Target, DUF4157 domain-containing protein: MISTDYIPLWRISPFQHVHYTLARNQIHMDLLFDDMNHVNQFLSVEGAAAQVDYYFDGAYAIVQLGDTSERNPIEVYGLLLHEAVHVWQKVKKLMGEKEPSSEFEAYSIQAIAQDLFEMYGESEVKHGMEGEKAD

Starting minibinder: MAIDREDLNLYDEIMGRVRARLSEEDWEASFKNIVRMSLEYVDRLVENGSDDDAIERAAQEIVAEVRRDRAAQR

Predicted structure:
Amino acid sequence: MISTDYIPLWRISPFQHVHYTLARNQIHMDLLFDDMNHVNQFLSVEGAAAQVDYYFDGAYAIVQLGDTSERNPIEVYGLLLHEAVHVWQKVKKLMGEKEPSSEFEAYSIQAIAQDLFEMYGESEVKHGMEGEKAD
Amino acid sequence: MAIDREDLNLYDEIMGRVRARLSEEDWEASFKNIVRMSLEYVDRLVENGSDDDAIERAAQEIVAEVRRDRAAQR
């Protein structure tokens, strides 16, 4: 369940000035474009479970992940990892980066993915150690 | 840290003017710095005013900085 306390905040990639955040619904998208009535539609690609939109030539990326209440947690982390790779690939392509070392690429993808995992956890309703109904 | 229409428009205006004044070689070699400087100037323009002369001055200052940096590399 998506927490009503979650507000998407920007994170920044290691060694690059690329900002990214996680949006879980249209309300989050609207907050990221507070003064724009014509912001992009949340999950505008029909049937997409997750999506990334880019701004300022890739300096800002909005990762979008819909409702996950019916998904296996491993599948959710797989979706977020998939999007982390897209963020890295887009940044590399748009900035004209020469072929980075394999370790730099792996580290960068890891850092982005870990931030997405953390933001996903922050966006979910907190549960007690015994489950959803523990209070 | 909301992205708004004014920021997007100012950024595009600055980038277009910078692109028009730099060689392809200087643009490609400096692209990350041009993006960074353009975002910094967008913040200043939003705070201080963004008429056409201010936008042009920002673009010219970015171009001048790129040319200085490129000359120093030689």
């Amino acid at each position: 369940m998506i927490s009503t306390d979650y507000i998407p905040l920007w994170r920044i990639s290691p060694f690059q000035h690329v900002h990214y955040t996680l949006a879980r619904n249209q309300i989050h998208m609207d907050l990221l474009f507070d003064d724009m009535n014509h912001v992009n539609q949340f999950l505008s690609v029909e049937g997409a479970a997750a999506q990334v939109d880019y701004y300022f030539d890739g300096a800002y990326a909005i990762v979008q992940l819909g409702d996950t209440s019916e998904r296996n947690p491993i599948e959710v982390y797989g979706l977020l990892l998939h999007e982390a790779v897209h963020v890295w690939q887009k940044v590399k392509k748009l900035m004209g980066e020469k072929e980075p070392s394999s370790e730099f690429e792996a580290y960068s993808i890891q850092a982005i993915a870990q931030d997405l995992f953390e933001m996903y956890g922050e966006s979910e309703v907190k549960h007690g150690m015994e489950g959803e109904k523990a209070d | 840290m909301a992205i708004d229409r004014e920021d997007l428009n100012l950024y595009d205006e600055i980038m277009g003017r910078v692109r028009a004044r730099l060689s392809e070689e200087d643009w490609e070699a400096s692209f990350k710095n041009i993006v960074r400087m353009s975002l910094e100037y967008v913040d200043r323009l939003v705070e201080n005013g963004s008429d056409d002369d201010a936008i042009e001055r920002a673009a010219q200052e970015i171009v001048a900085e790129v040319r200085r940096d490129r000359a120093a590399q030689r």

All structures and binding outcomes described here come from computational prediction, and none has been measured.

## Step 1: Y11I

Q: Is Y11I harmful or helpful?

A: Harmful, according to the prediction. In the binder's first helix, Y11 rests against target F56 and D57 and hydrogen-bonds to D57. The isoleucine variant cannot be placed reliably on the target. A short, branched side chain probably loses both the ring's reach and the hydrogen bond. The starting design remains the running best.

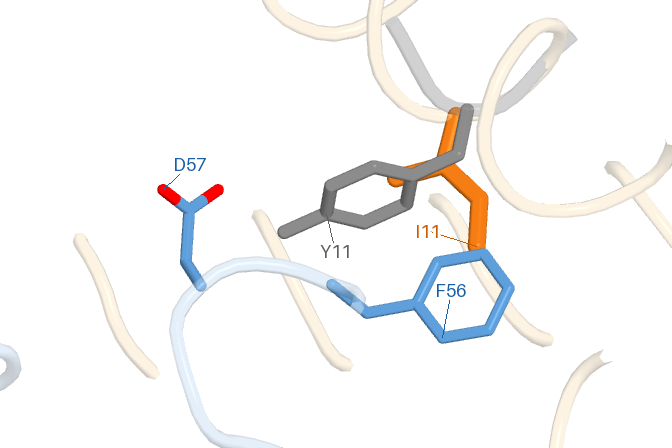
Y11I laid onto the earlier design's pose, with the old side chain in gray, the new one in orange, and target F56 and D57 in blue. Each close-up shows one of several predicted models, with close polar atoms joined by dashes; a bond that most other predictions lack is treated as absent in the text.

## Step 2: L8V

Q: Is the interaction with the target likely to be reinforced by L8V?

A: No, it is predicted to be undermined. Binder L8, also in the first helix, lies against the aromatic pair Y55 and F56 of the target. No dependable bound arrangement emerges with valine, which is still hydrophobic but may be too short to meet those rings. Leucine stays.

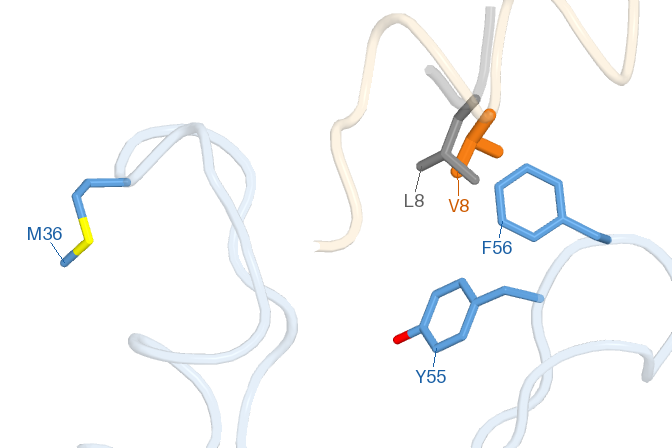
L8V beside target M36, Y55 and F56.

## Step 3: F31I

Q: What does F31I do to the binder's affinity for the target?

A: It lowers the predicted affinity. From the binder's second helix, F31 contacts target D57 and L94. With isoleucine the complex is too uncertain to read new contacts from. Plausibly, a side chain that branches next to the backbone cannot span the distance the ring covers. The change is dropped.

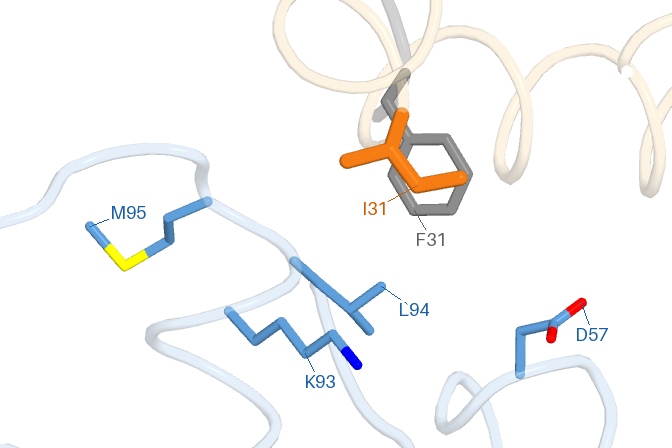
F31I with target D57, K93, L94 and M95.

## Step 4: Y11F

Q: If Y11F were adopted, would it be worth keeping for binding purposes?

A: No, computed binding declines, and the binder's placement becomes uncertain. Phenylalanine retains the ring that meets target F56 and D57 and lacks only the hydroxyl. This suggests that tyrosine's hydrogen bond to D57 matters, and that aromatic packing alone is insufficient here.

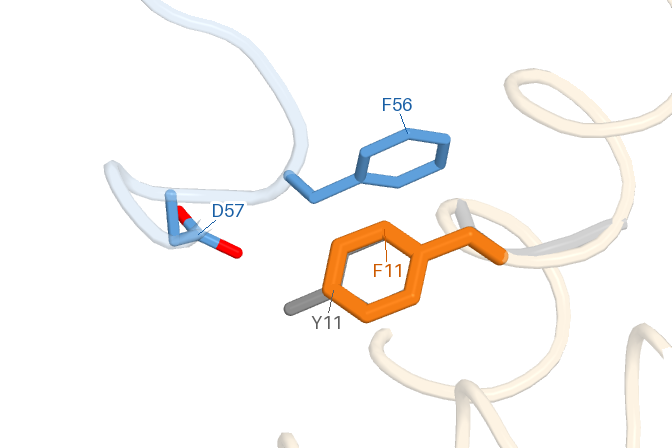
Y11F superimposed on the earlier design's pose, with target F56 and D57.

## Step 5: L39F

Q: What is the call on L39F: keep, cut, or indifferent?

A: Cut; modelled binding worsens. Binder L39 reaches target F56 from the second helix. Pairing two aromatic rings can be favorable, but this variant yields no trustworthy complex. The space beside F56 may suit leucine's shape better than a larger, rigid ring.

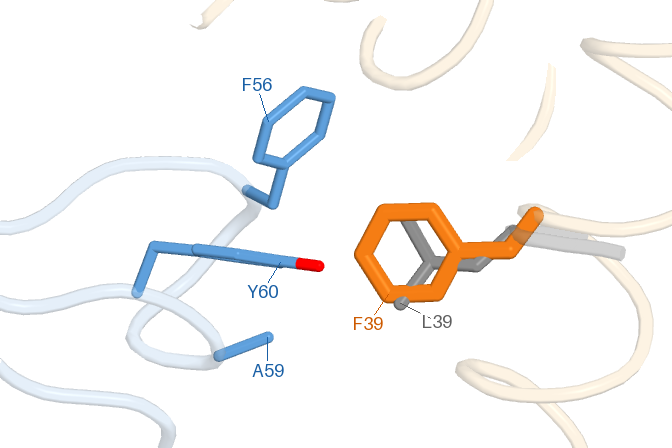
L39F near target F56, A59 and Y60.

## Step 6: F31M

Q: Where does the F31M variant land relative to the running best?

A: On par in predicted binding. Methionine preserves the contact with target D57 but gives up the one with L94. Elsewhere, binder A2 meets target F33, while binder R5 leaves target M36. A long, flexible, nonpolar chain seems an adequate substitute for the ring, but with no clear gain F31 stays.

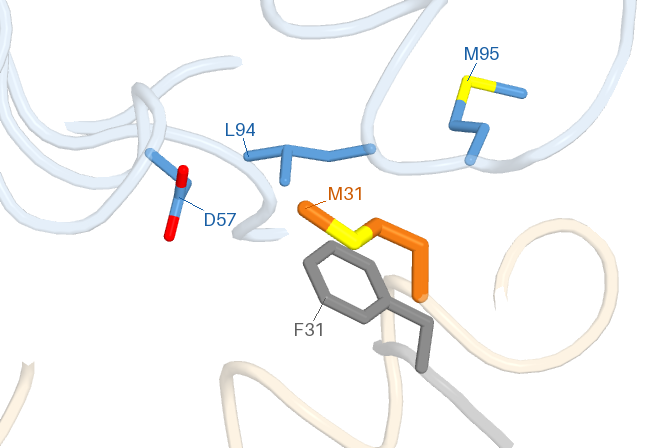
F31M alongside target D57, L94 and M95.

## Step 7: V35W

Q: Does V35W harm or help?

A: It is expected to harm binding. Binder V35, in the second helix, only grazes target F56 and A59, so there might appear to be room to fill. With tryptophan, however, no reliable bound position is found. The gap is perhaps too small for a double ring, and valine is retained.

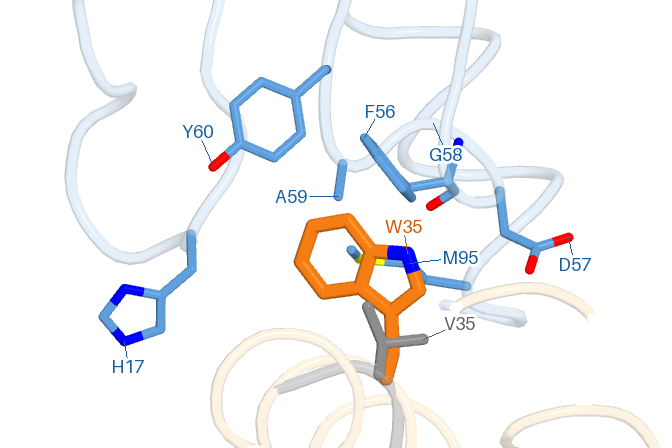
V35W laid onto the earlier design's pose, among target residues including F56, D57, A59 and Y60.

## Step 8: D7E

Q: Is D7E likely to reinforce the interaction with the target?

A: No, the prediction leaves it about as it is. At this position in the binder's first helix, aspartate and glutamate both merely brush target F56. Binder A2 gains contact with target F33, and binder R5 trades its contact with target M36 for a hydrogen bond to the backbone of target H38. Lengthening a peripheral acid apparently matters little, so D7 stays.

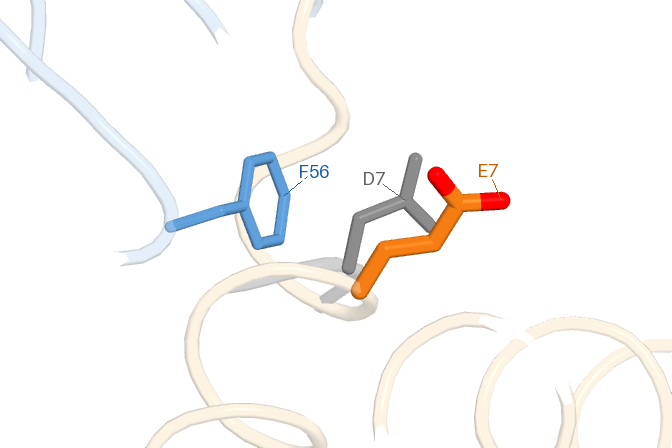
D7E next to target F56.

## Step 9: Y11R

Q: How does Y11R affect affinity for the target?

A: It lowers the computed affinity and is set aside. Arginine could in principle form a salt bridge with target D57, but there is no credible complex in which to see one. A complementary charge seems unable to replace what tyrosine offers: a ring against target F56 and a hydroxyl held in position for D57.

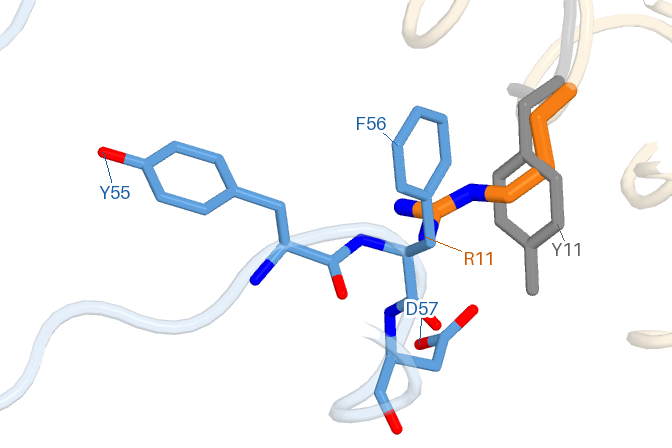
Y11R overlaid on the earlier design's pose, with target Y55, F56 and D57.

## Step 10: F31Y

Q: Would F31Y be worth keeping for the sake of binding?

A: No, predicted binding declines, and the variant's position on the target is unresolved. Binder F31 sits between target D57 and L94, where an added hydroxyl might crowd its neighbors or be buried without a well-aligned partner. A nearby aspartate does not guarantee a useful hydrogen bond.

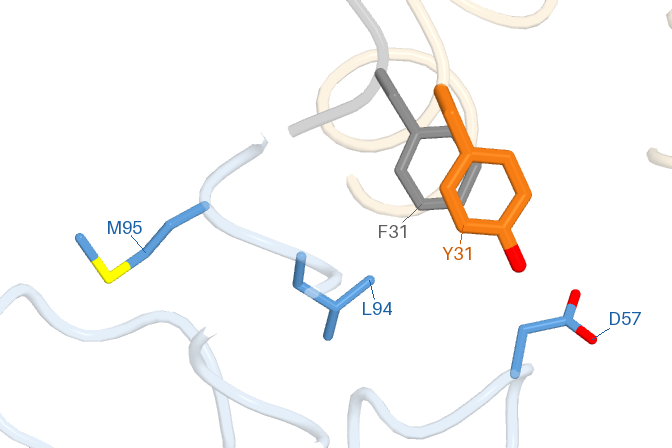
F31Y with target D57, L94 and M95.

## Step 11: D4S

Q: Keep, cut, or indifferent: which applies to D4S?

A: Keep; predicted binding improves greatly. D4, in the binder's opening loop, holds a negative charge close to target D35. Serine is small, polar and neutral, and makes only light contact with target D34 and D35. The gain therefore probably comes from relieving repulsion beside this acidic loop. The D4S variant becomes the running best.

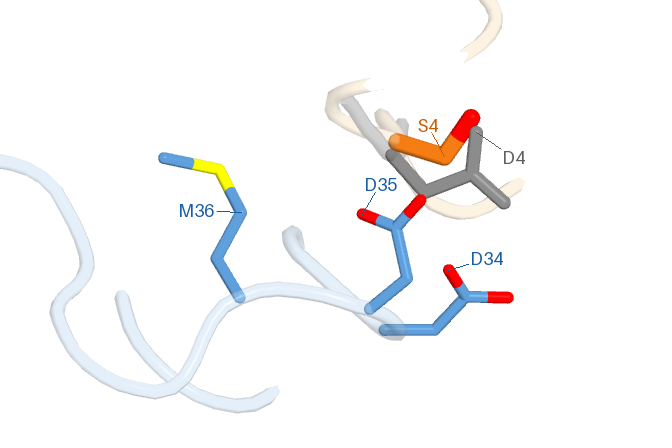
D4S beside target D34, D35 and M36.

## Step 12: I3L

Q: Where does I3L stand against the running best?

A: Below it in modelled binding. Binder I3, in the opening loop, nestles among target W10, F33, Y55 and F56, while its backbone hydrogen-bonds to the backbones of target L32 and D34. Leucine preserves these bonds and most of the packing, but exchanges target F56 for Y60. Since the two side chains are isomers, the aromatic pocket appears sensitive to shape.

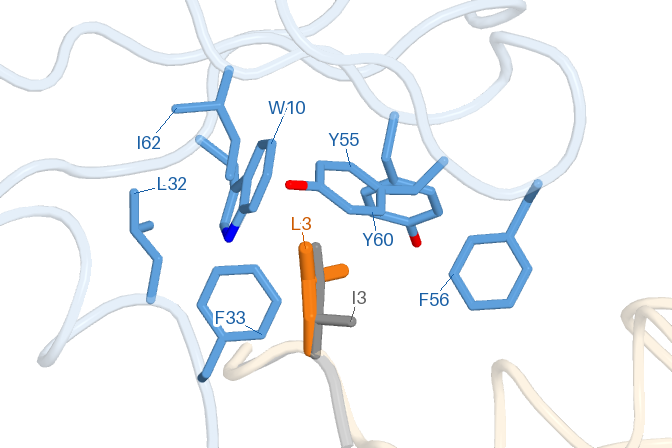
I3L amid target residues including W10, F33, Y55, F56 and Y60.

## Step 13: F31W

Q: Is F31W harmful or helpful?

A: Harmful, as computed. Tryptophan keeps the contact with target L94 and adds V91 and M95, but leaves D57. Binder R19 gains a salt bridge to target D57 and binder E28 meets target G96, while binder K32 loses target L94. The larger ring may shift the second helix into a poorer fit despite the added contacts. F31 remains.

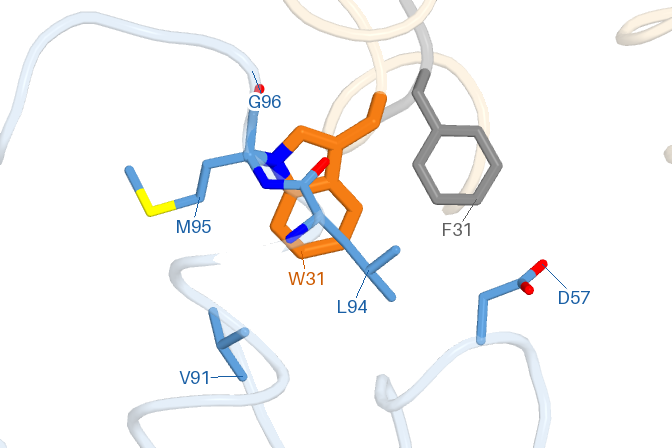
F31W with target D57, V91, L94, M95 and G96.

## Step 14: S4T

Q: Is the interaction likely to be strengthened by S4T?

A: No, it is predicted to stay much the same. Serine skims target D34 and D35, and threonine just as lightly touches target D34 and M36. That both neutral residues fare alike supports the idea that losing the negative charge is what counts. S4 is carried forward.

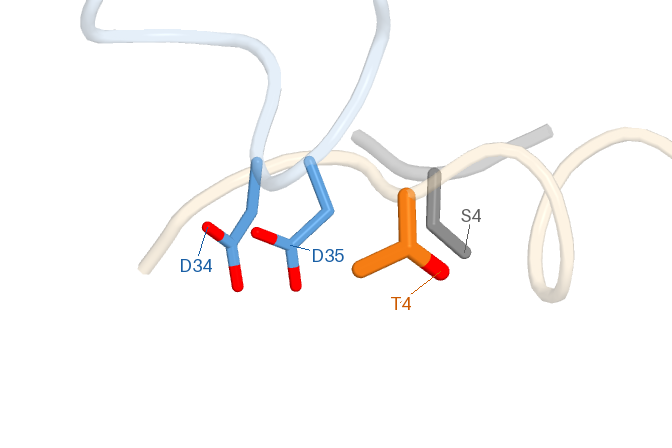
S4T near target D34 and D35.

## Step 15: L39E

Q: What does L39E do to the binder's affinity?

A: It sharply lowers the expected affinity, leaving no convincing bound arrangement. Leucine gives target F56 a nonpolar partner. Glutamate would put a charge against that ring, probably sacrificing hydrophobic packing while paying to shed water. The change is rejected.

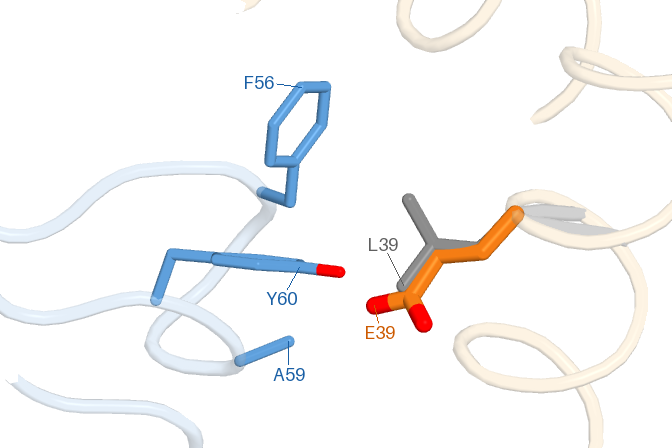
L39E laid onto the earlier design's pose, with target F56, A59 and Y60.

## Step 16: K32G

Q: If K32G were adopted, would it be worth keeping for binding?

A: Yes, predicted binding improves by a wide margin. K32, in the binder's second helix, lies against target L94 and M95 and hydrogen-bonds to the M95 backbone. Glycine scarcely reaches L94, so these contacts do not explain the gain. Removing the long, charged chain may let the helix settle more comfortably, despite glycine's usual cost to helix stability. K32G joins D4S in the running best.

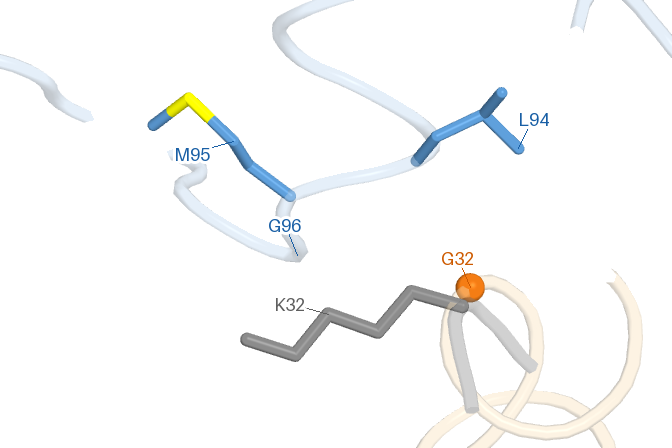
K32G beside target L94, M95 and G96.

## Step 17: D7R

Q: What is the verdict on D7R: keep, cut, or indifferent?

A: Indifferent; computed binding is flat. In the running best, binder D7 now rests on target F56. Arginine does the same, although binder I3 loses its contact with that ring. Charge seems unimportant at binder position 7, and aspartate is left in place.

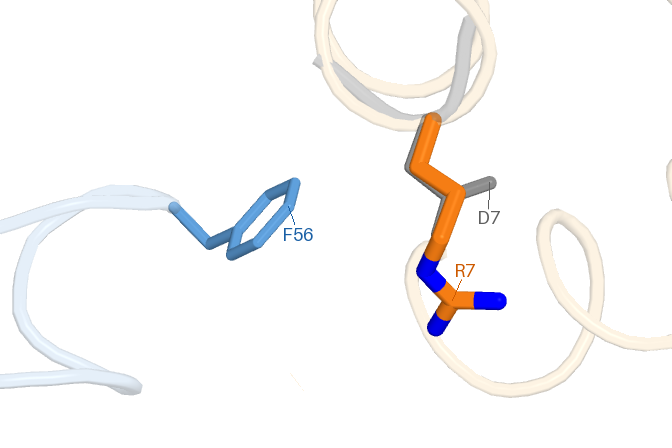
D7R next to target F56.

## Step 18: I3K

Q: Where does the I3K variant land relative to the running best?

A: Below it, by prediction. Lysine still contacts target F33 and F56 and adds Y60, but loses W10, Y55 and the backbone bond to L32. The backbone bond to target D34 survives, and binder R5 gains one there too. Binder M1 loses its hydrogen bond to target W10, and binder A2 parts from target F33 and D34. A flexible, charged chain probably fills this pocket poorly and unsettles the loop.

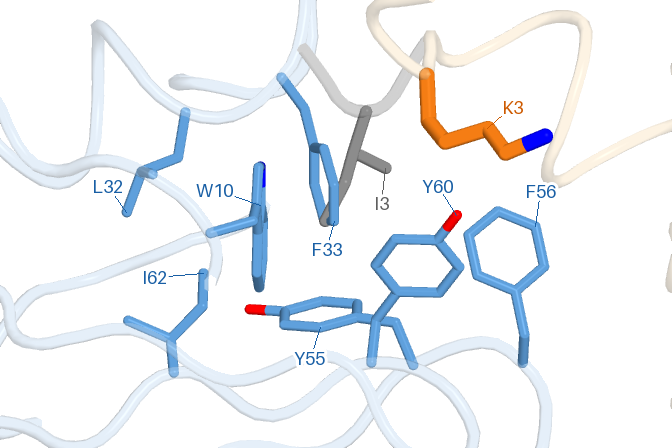
I3K among target residues including W10, L32, F33, Y55, F56 and Y60.

## Step 19: I3Y

Q: Does I3Y harm or help?

A: It is predicted to harm binding severely. Isoleucine fits among target W10, F33, Y55 and F56, whereas the tyrosine variant has no well-defined place on the target. An aromatic lining need not welcome another ring, and tyrosine is likely too bulky for this pocket. I3 stays.

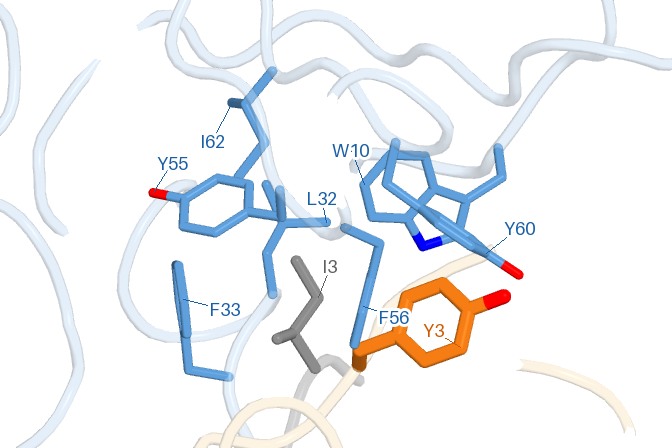
I3Y superimposed on the earlier design's pose, with target residues including W10, F33, Y55 and F56.

## The resulting design

The best design overall carries D4S/K32G and ranks far above the start in predicted binding, with a confidently modelled interface.

Final sequence: MAISREDLNLYDEIMGRVRARLSEEDWEASFGNIVRMSLEYVDRLVENGSDDDAIERAAQEIVAEVRRDRAAQR

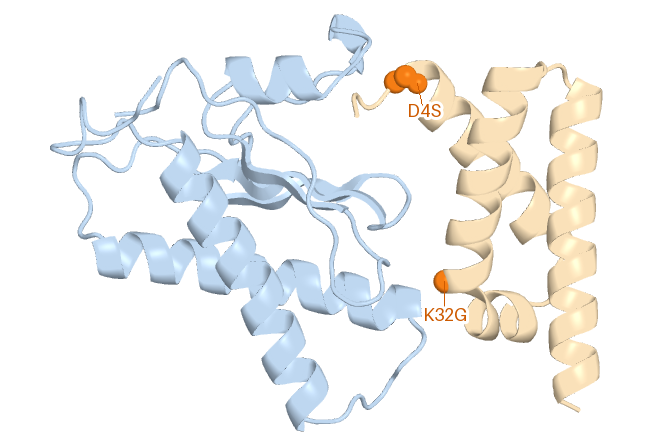
The whole final complex, with the target in pale blue, the binder in pale orange, and the changes D4S/K32G as orange spheres.

The predictions favor a binder that surrounds target F56 and its aromatic neighbors with closely fitted side chains. On the binder, that means isoleucine at position 3, leucines at 8 and 39, and tyrosine at 11, whose hydroxyl reaches target D57. Binder position 31, facing target D57, K93 and L94, is best served by phenylalanine or methionine, with isoleucine, tyrosine and tryptophan all faring worse.

Around this core, the predictions favor a small, neutral residue such as serine or threonine at binder position 4, beside target D34 and D35; in the final model, binder R5 forms a salt bridge with D35. They prefer glycine to lysine at binder position 32 and tolerate either charge at 7. The things to avoid on the binder are an acid at 4 or 39, a positive charge at 3 or 11, a shorter side chain at 8, and bulky rings at 3, 35 or 39.